# Reading the interface between a nanobody and a HicB antitoxin

The starting design is a nanobody that sits against a helix and a neighboring strand of its target, a type II toxin-antitoxin system HicB family antitoxin from Alphaproteobacteria. All structures and binding outcomes here are computed predictions, and none comes from an experiment.

Target sequence: MKRYRGFVPDIWWEEDDAAFHGRVSNVSDMIHFSAGSMTELQNAFEDSVDDYLEFCAEKGIEPKKPYSGRLALRLDPEVHAMADEAAKRTGRSLNQWIMDTVSEAASAENDRRRIRIRNR

Starting nanobody: QVQLQESGGGVVGPGGSLRLACAFSGRTSIIQAIAWFRQTPGEERDFVAAIKILPGSTSYGDFVEGRFTITRDNAKNTVNLQMNFLKPEDTADYYCAAQPGIISLEPYYYWGQGTQVTVSS

The predicted pose of the binder on its target:
Amino acid sequence: MKRYRGFVPDIWWEEDDAAFHGRVSNVSDMIHFSAGSMTELQNAFEDSVDDYLEFCAEKGIEPKKPYSGRLALRLDPEVHAMADEAAKRTGRSLNQWIMDTVSEAASAENDRRRIRIRNR
Amino acid sequence: QVQLQESGGGVVGPGGSLRLACAFSGRTSIIQAIAWFRQTPGEERDFVAAIKILPGSTSYGDFVEGRFTITRDNAKNTVNLQMNFLKPEDTADYYCAAQPGIISLEPYYYWGQGTQVTVSS
Repeated sequence: MKRYRGFVPDIWWEEDDAAFHGRVSNVSDMIHFSAGSMTELQNAFEDSVDDYLEFCAEKGIEPKKPYSGRLALRLDPEVHAMADEAAKRTGRSLNQWIMDTVSEAASAENDRRRIRIRNR
Repeated sequence: QVQLQESGGGVVGPGGSLRLACAFSGRTSIIQAIAWFRQTPGEERDFVAAIKILPGSTSYGDFVEGRFTITRDNAKNTVNLQMNFLKPEDTADYYCAAQPGIISLEPYYYWGQGTQVTVSS
């Protein structure tokens, strides 16, 4: 799929829904889209980006900038050593281990938030 | 931009039935779910029913007790609420709402104007 206005789509097939799903992968805000075909999915992605930007404008909120995926970390030396040891034990680079760990933690937080909204 | 328009409200006797419709238009590709809520004067909105656009799974408020059915018309941009065995307690303004793909504290961002349902004894 093509990028749109600096936003990057990350897509998958969801067996439970029998549909294509996607999210914008390079911003911290959660923007989801879905469709029954790849052609429809590209349209849903672009429309969801446009809707996000309009939502921010209506709320007077500065939209999140699309993230590059690069950041500088400063870790406590002890934490740095523990993370490096954990990465080595699993055959991963420190960068890969950090990325996997942060990804899991962020996903768990998003799942808890969705559960609360669903049970209204 | 998504626009929602409810229809099908009215007056019915206890035990009667009504069928509400929610027509949605505009940027409909962003919609993840359509829901019905109801409100009586001086109270907060109560969740009635929801349907996910894909795959079409449904959920209901506890007070529904199997009396209502939410469905999507595949040929049209409409979601219907079949309401059976209506009670005086079901008297309220009924609103349809759309959940976009943006995950926020306000999951249903787009709202219709409402349609009145009155169950008279």

Numbering runs sequentially along each chain, without an antibody scheme. In the binder's CDR1 loop, R27 forms salt bridges with D51 and E54 on the target helix, while S29 and I30 lie against target D47. In CDR2, L54 rests on target A19, S34 and A35. CDR3 pairs the backbones of G101 and I103 with those of target H32 and M30.

## I to Y at position 102

What happens when an aromatic ring replaces this CDR3 isoleucine?

Result: Predicted affinity is essentially unchanged. Both side chains lie against target D51, Y52 and F55, and the tyrosine's added hydrogen bond to D51 brings no evident benefit. The starting sequence remains the working design.

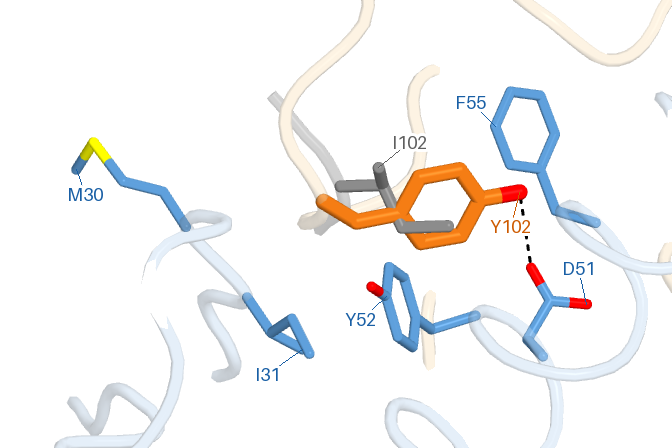
I to Y at position 102, with the old side chain gray, the new one orange, and target M30, I31, D51, Y52 and F55 blue. Only one of the repeated predictions is pictured each time, with dashes for its possible hydrogen bonds; the discussion ignores those that don't recur across predictions.

## I to Y at position 102, S to I at position 104

How does the same tyrosine fare with a second CDR3 substitution?

Result: Predicted affinity is higher, and both substitutions enter the working design. Binder S104 has no stable partner, whereas I104 meets target Y52 and F55. Y102 adds contact with target I31 and hydrogen bonds to D51, although binder I103 lets go of target M30. Since tyrosine alone changes little, the gain probably comes from covering the aromatic patch with I104.

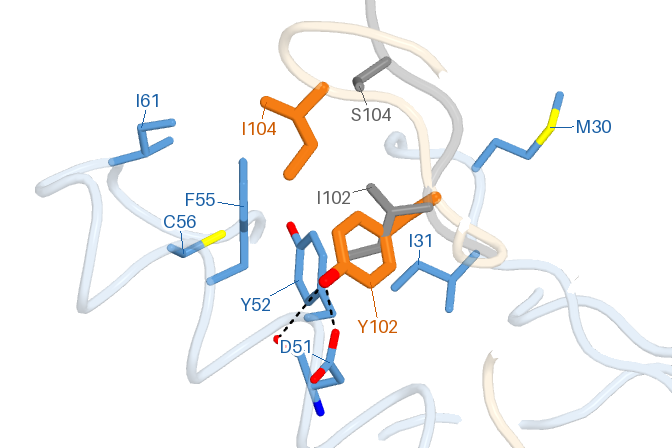
I to Y at position 102 and S to I at position 104, near target I31, D51, Y52 and F55.

## Y to I at position 108

Does trading a ring for a branched chain matter farther along CDR3?

Result: This mutant has higher predicted affinity and becomes the working design. Unlike the tyrosine, which makes no lasting contact, I108 leans on target F55. Binder I103 recovers target M30 and binder I30 reaches target S48, while Y109 leaves target F55 and Y102 loses its bond to the backbone of target D51. The benefit may lie in this wider resettling as well as the new contact.

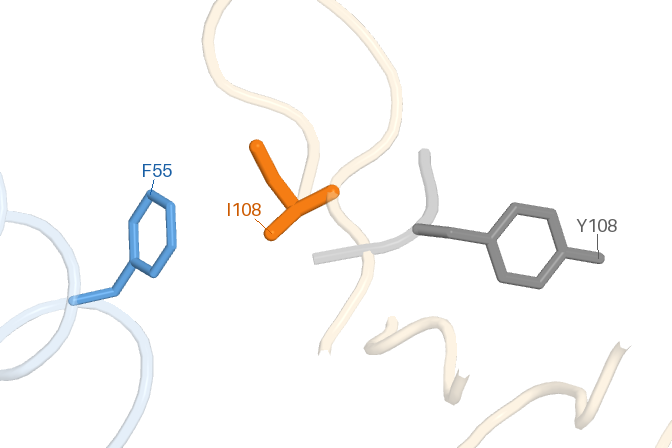
Y to I at position 108 beside target F55, with the old binder laid onto the new pose.

## Y to A at position 102

What follows from trimming this tyrosine to a methyl group?

Result: Predicted affinity is much lower, so Y102 stays. The tyrosine touches target I31, D51, Y52 and F55, a span too wide for alanine. Lost packing is a likely cause, but the mutant cannot be placed reliably on the target.

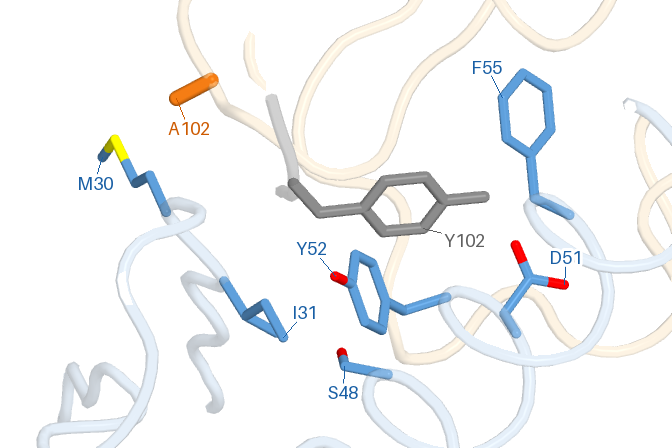
Y to A at position 102, laid onto the earlier pose among target I31, D51, Y52 and F55.

## P to T at position 55

How does CDR2 respond when its proline becomes threonine?

Result: Predicted affinity holds about level, and the working design keeps P55. Either residue rests against target D17, suggesting that this contact does not require the proline ring. Binder I104 loses touch with target I61 at no clear cost.

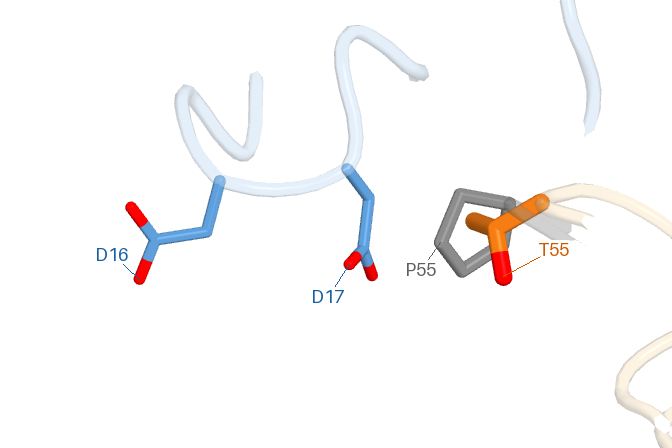
P to T at position 55, next to target D16 and D17.

## I to S at position 104

What if this position returns to its original serine?

Result: The reversal gives far lower predicted affinity and is dropped. I104 covers target Y52, F55 and I61, but serine only grazes target D29, and binder I103 stops packing against target M30. This single substitution supports the idea that nonpolar contact at position 104 matters.

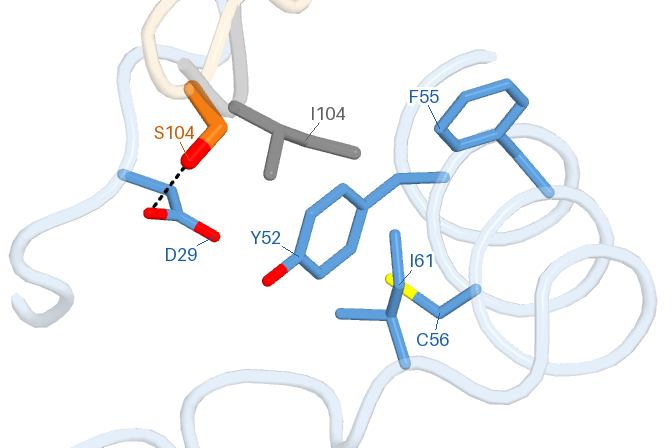
I to S at position 104, with target D29, Y52, F55 and I61.

## G to I at position 101

What does adding a side chain do at this CDR3 glycine?

Result: Predicted affinity is sharply lower, and G101 is retained. Its backbone hydrogen bonds to that of H32 on the target strand, whereas the mutant has no dependable pose. A branched side chain may crowd this close approach or disfavor the backbone shape that glycine allows.

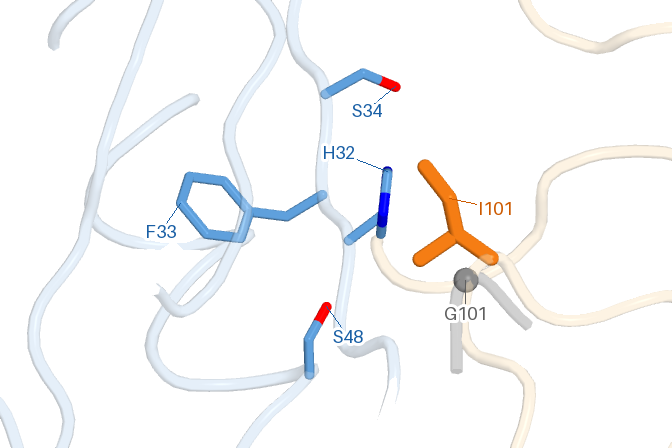
G to I at position 101, near target H32, F33, S34 and S48.

## S to R at position 29, P to Y at position 55, I to L at position 108

How does one substitution in each CDR add up?

Result: Together they give much lower predicted affinity, and none is kept. S29 touches target A44 and hydrogen bonds to D47; R29 forms salt bridges with target E40 and D47 and lies along N43 and A44. Y55 still meets target D17, and L108 still meets target F55. Binder Q1 loses a hydrogen bond to target E58, but the contacts do not explain so large a drop.

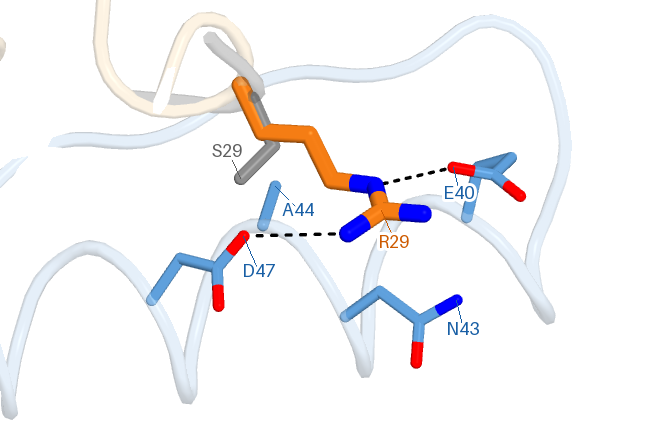
S to R at position 29, facing target E40, N43, A44 and D47.

## R to N at position 27, I to F at position 104

What comes of removing a CDR1 charge while adding a CDR3 ring?

Result: Predicted affinity is far lower, leaving the working design as it is. N27 keeps contact with target D47 but gives up D50 and the salt bridges to D51 and E54. F104 stays on target Y52 and F55, exchanging I61 for C56. Lost charge pairing and altered fit could each contribute.

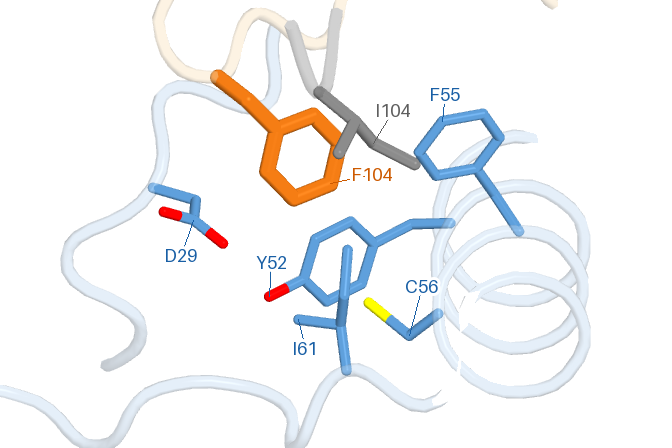
I to F at position 104, among target Y52, F55, C56 and I61.

## S to R at position 29, I to G at position 104

And if CDR1 gains a charge while CDR3 sheds a side chain?

Result: The mutant is set aside, with much lower predicted affinity. In place of serine's hydrogen bond, R29 again makes salt bridges to target E40 and D47. G104 leaves the aromatic patch and merely brushes target D29 and M30, while binder I103 loses its packing on M30. The new charge pairs apparently cannot replace the nonpolar contacts, and R29 may carry its own cost.

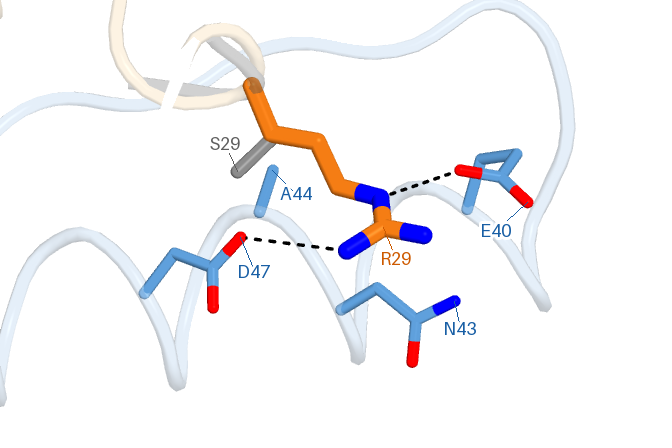
S to R at position 29, alongside target E40, N43, A44 and D47.

## Q to E at position 32, L to G at position 105, Y to L at position 110

How does an acidic CDR1 residue combine with two smaller CDR3 residues?

Result: Predicted affinity is higher, and all three join the working design. Binder Q32 hydrogen bonds to target S34, and E32 bonds to both S34 and target H32. L110 trades tyrosine's hydrogen bond to target D51 for nonpolar contact with F55. Position 105 has no consistent contact before or after. Binder Q1 loses a backbone bond to target D51, and binder I30 leaves target S48. The new contacts plausibly outweigh these losses, but no single substitution can be credited.

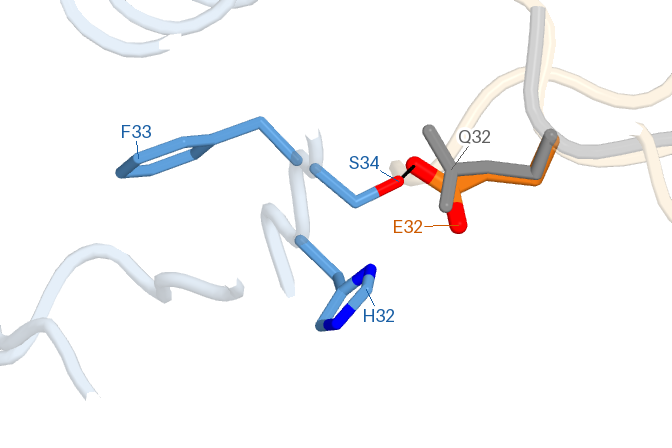
Q to E at binder position 32, opposite target H32, F33 and S34.

## E to P at position 32, L to V at position 54, P to R at position 55

What happens when a CDR1 proline accompanies two CDR2 substitutions?

Result: Predicted affinity ends up far lower, and all three are discarded. P32 lacks glutamate's hydrogen bonds and scarcely reaches target S34. V54 keeps target A35 but loses A19 and S34, while R55 remains on target D17. The pose shifts, and binder L110 leaves target F55. A looser hold on the target's strands is one possible cause.

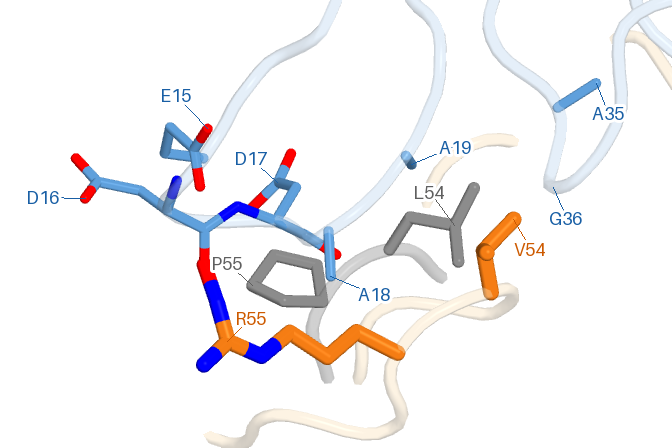
L to V at position 54 and P to R at position 55, near target D17, A19 and A35.

## R to P at position 27, L to H at position 54

How do a proline in CDR1 and a histidine in CDR2 behave together?

Result: This pair has much lower predicted affinity and is not adopted. Its pose is too uncertain to read contacts from. Proline cannot reproduce arginine's salt bridges to target D51 and E54, and polar histidine may suit target A19 and A35 less well than leucine does.

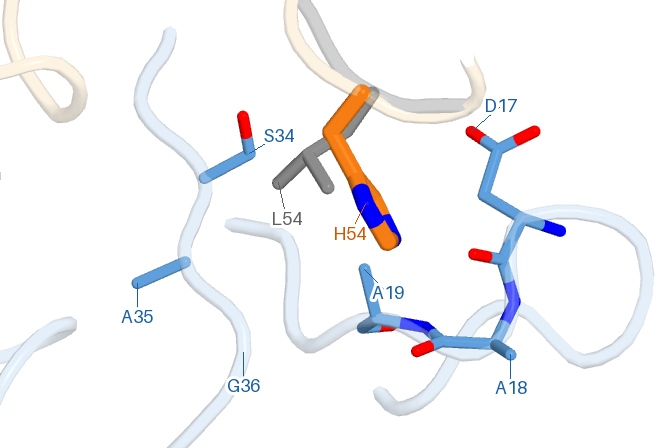
L to H at position 54, laid onto the earlier pose beside target A19, S34 and A35.

## I to Y at position 104

What does a tyrosine do opposite the target's own aromatic rings?

Result: Predicted affinity is lower by a wide margin, so I104 stays. Y104 touches target F55 and I61 but misses Y52, and binder L110 comes off target F55. Binder A50 and K52 pick up target I117, and binder Q99 picks up target I115, without making up the difference. The ring probably fits this patch poorly.

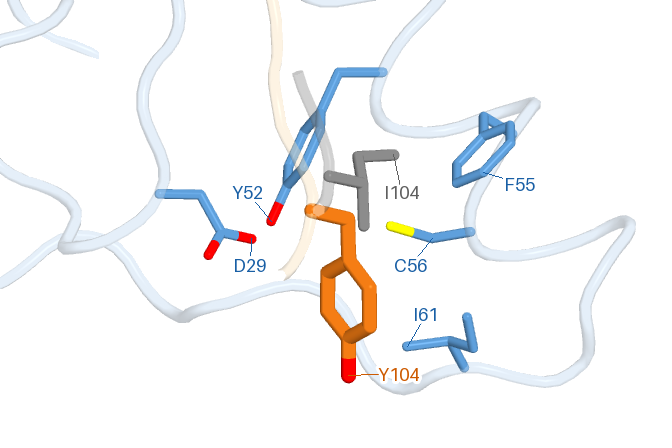
I to Y at position 104, with target Y52, F55, C56 and I61.

## Y to V at position 102

How does a short, branched side chain compare with the tyrosine?

Result: Valine gives much lower predicted affinity, and Y102 remains. The binder adopts a different pose, with V102 against target D29, F55 and I61 and away from I31, D51 and Y52. Given the alanine outcome and the earlier tie between isoleucine and tyrosine, this position seems to need sufficient size more than a ring as such.

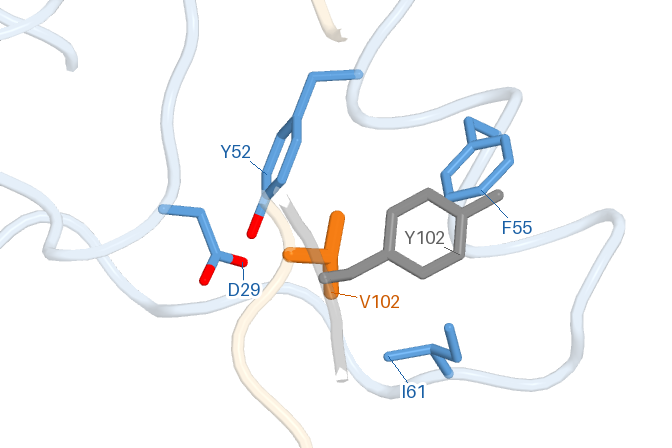
Y to V at position 102 near target D29, Y52, F55 and I61, with the old binder laid onto the new pose.

## I to F at position 104

What does phenylalanine do here on its own?

Result: Predicted affinity is far lower even with binder R27 intact, and the working design keeps I104. F104 retains target Y52 and F55, adds D29 and C56, and loses I61. These contacts alone do not explain the drop, but the similar outcome with tyrosine suggests a mismatch of shape.

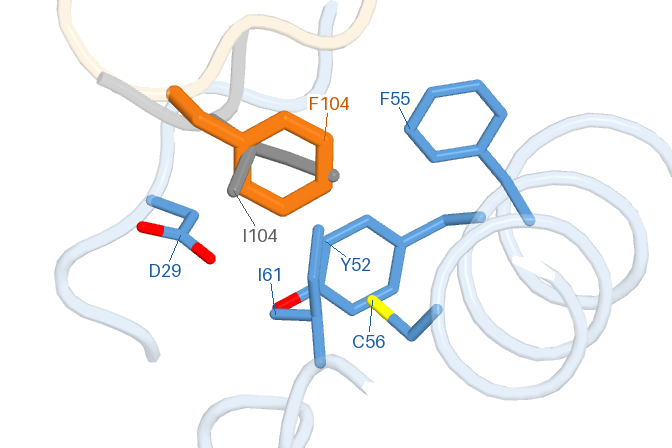
I to F at position 104, surrounded by target D29, Y52, F55, C56 and I61.

## What this target wants from a binder

The best design has much higher predicted affinity than the start. It carries Q to E at position 32, I to Y at 102, S to I at 104, L to G at 105, Y to I at 108 and Y to L at 110.

Final nanobody: QVQLQESGGGVVGPGGSLRLACAFSGRTSIIEAIAWFRQTPGEERDFVAAIKILPGSTSYGDFVEGRFTITRDNAKNTVNLQMNFLKPEDTADYYCAAQPGYIIGEPIYLWGQGTQVTVSS

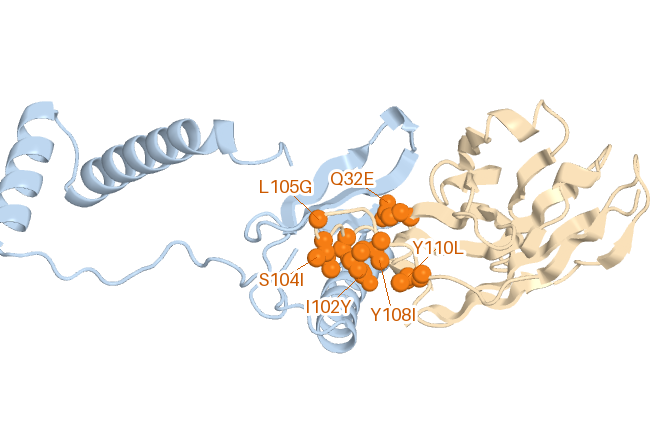
The final complex, with the target pale blue, the binder pale orange and the side chains that differ from the start as orange spheres.

The predictions favor a CDR3 that covers target Y52 and F55 with well-fitted hydrophobic side chains: a large residue such as tyrosine at 102, and isoleucine at 104 and 108. Glycine is favored at 101, where the binder's backbone pairs with the target strand.

Around this core, they favor binder R27 against the acidic helix, E32 bonded to target H32 and S34, L54 on target A19 and A35, and L110 on target F55, although these preferences rest on combined substitutions. Binder position 55 accepts proline or threonine.

The choices to avoid are isoleucine at 101, small residues at 102, and either tiny or aromatic residues at 104. Extra salt bridges are no guarantee either, since both mutants carrying R29 gain them and still have far lower predicted affinity.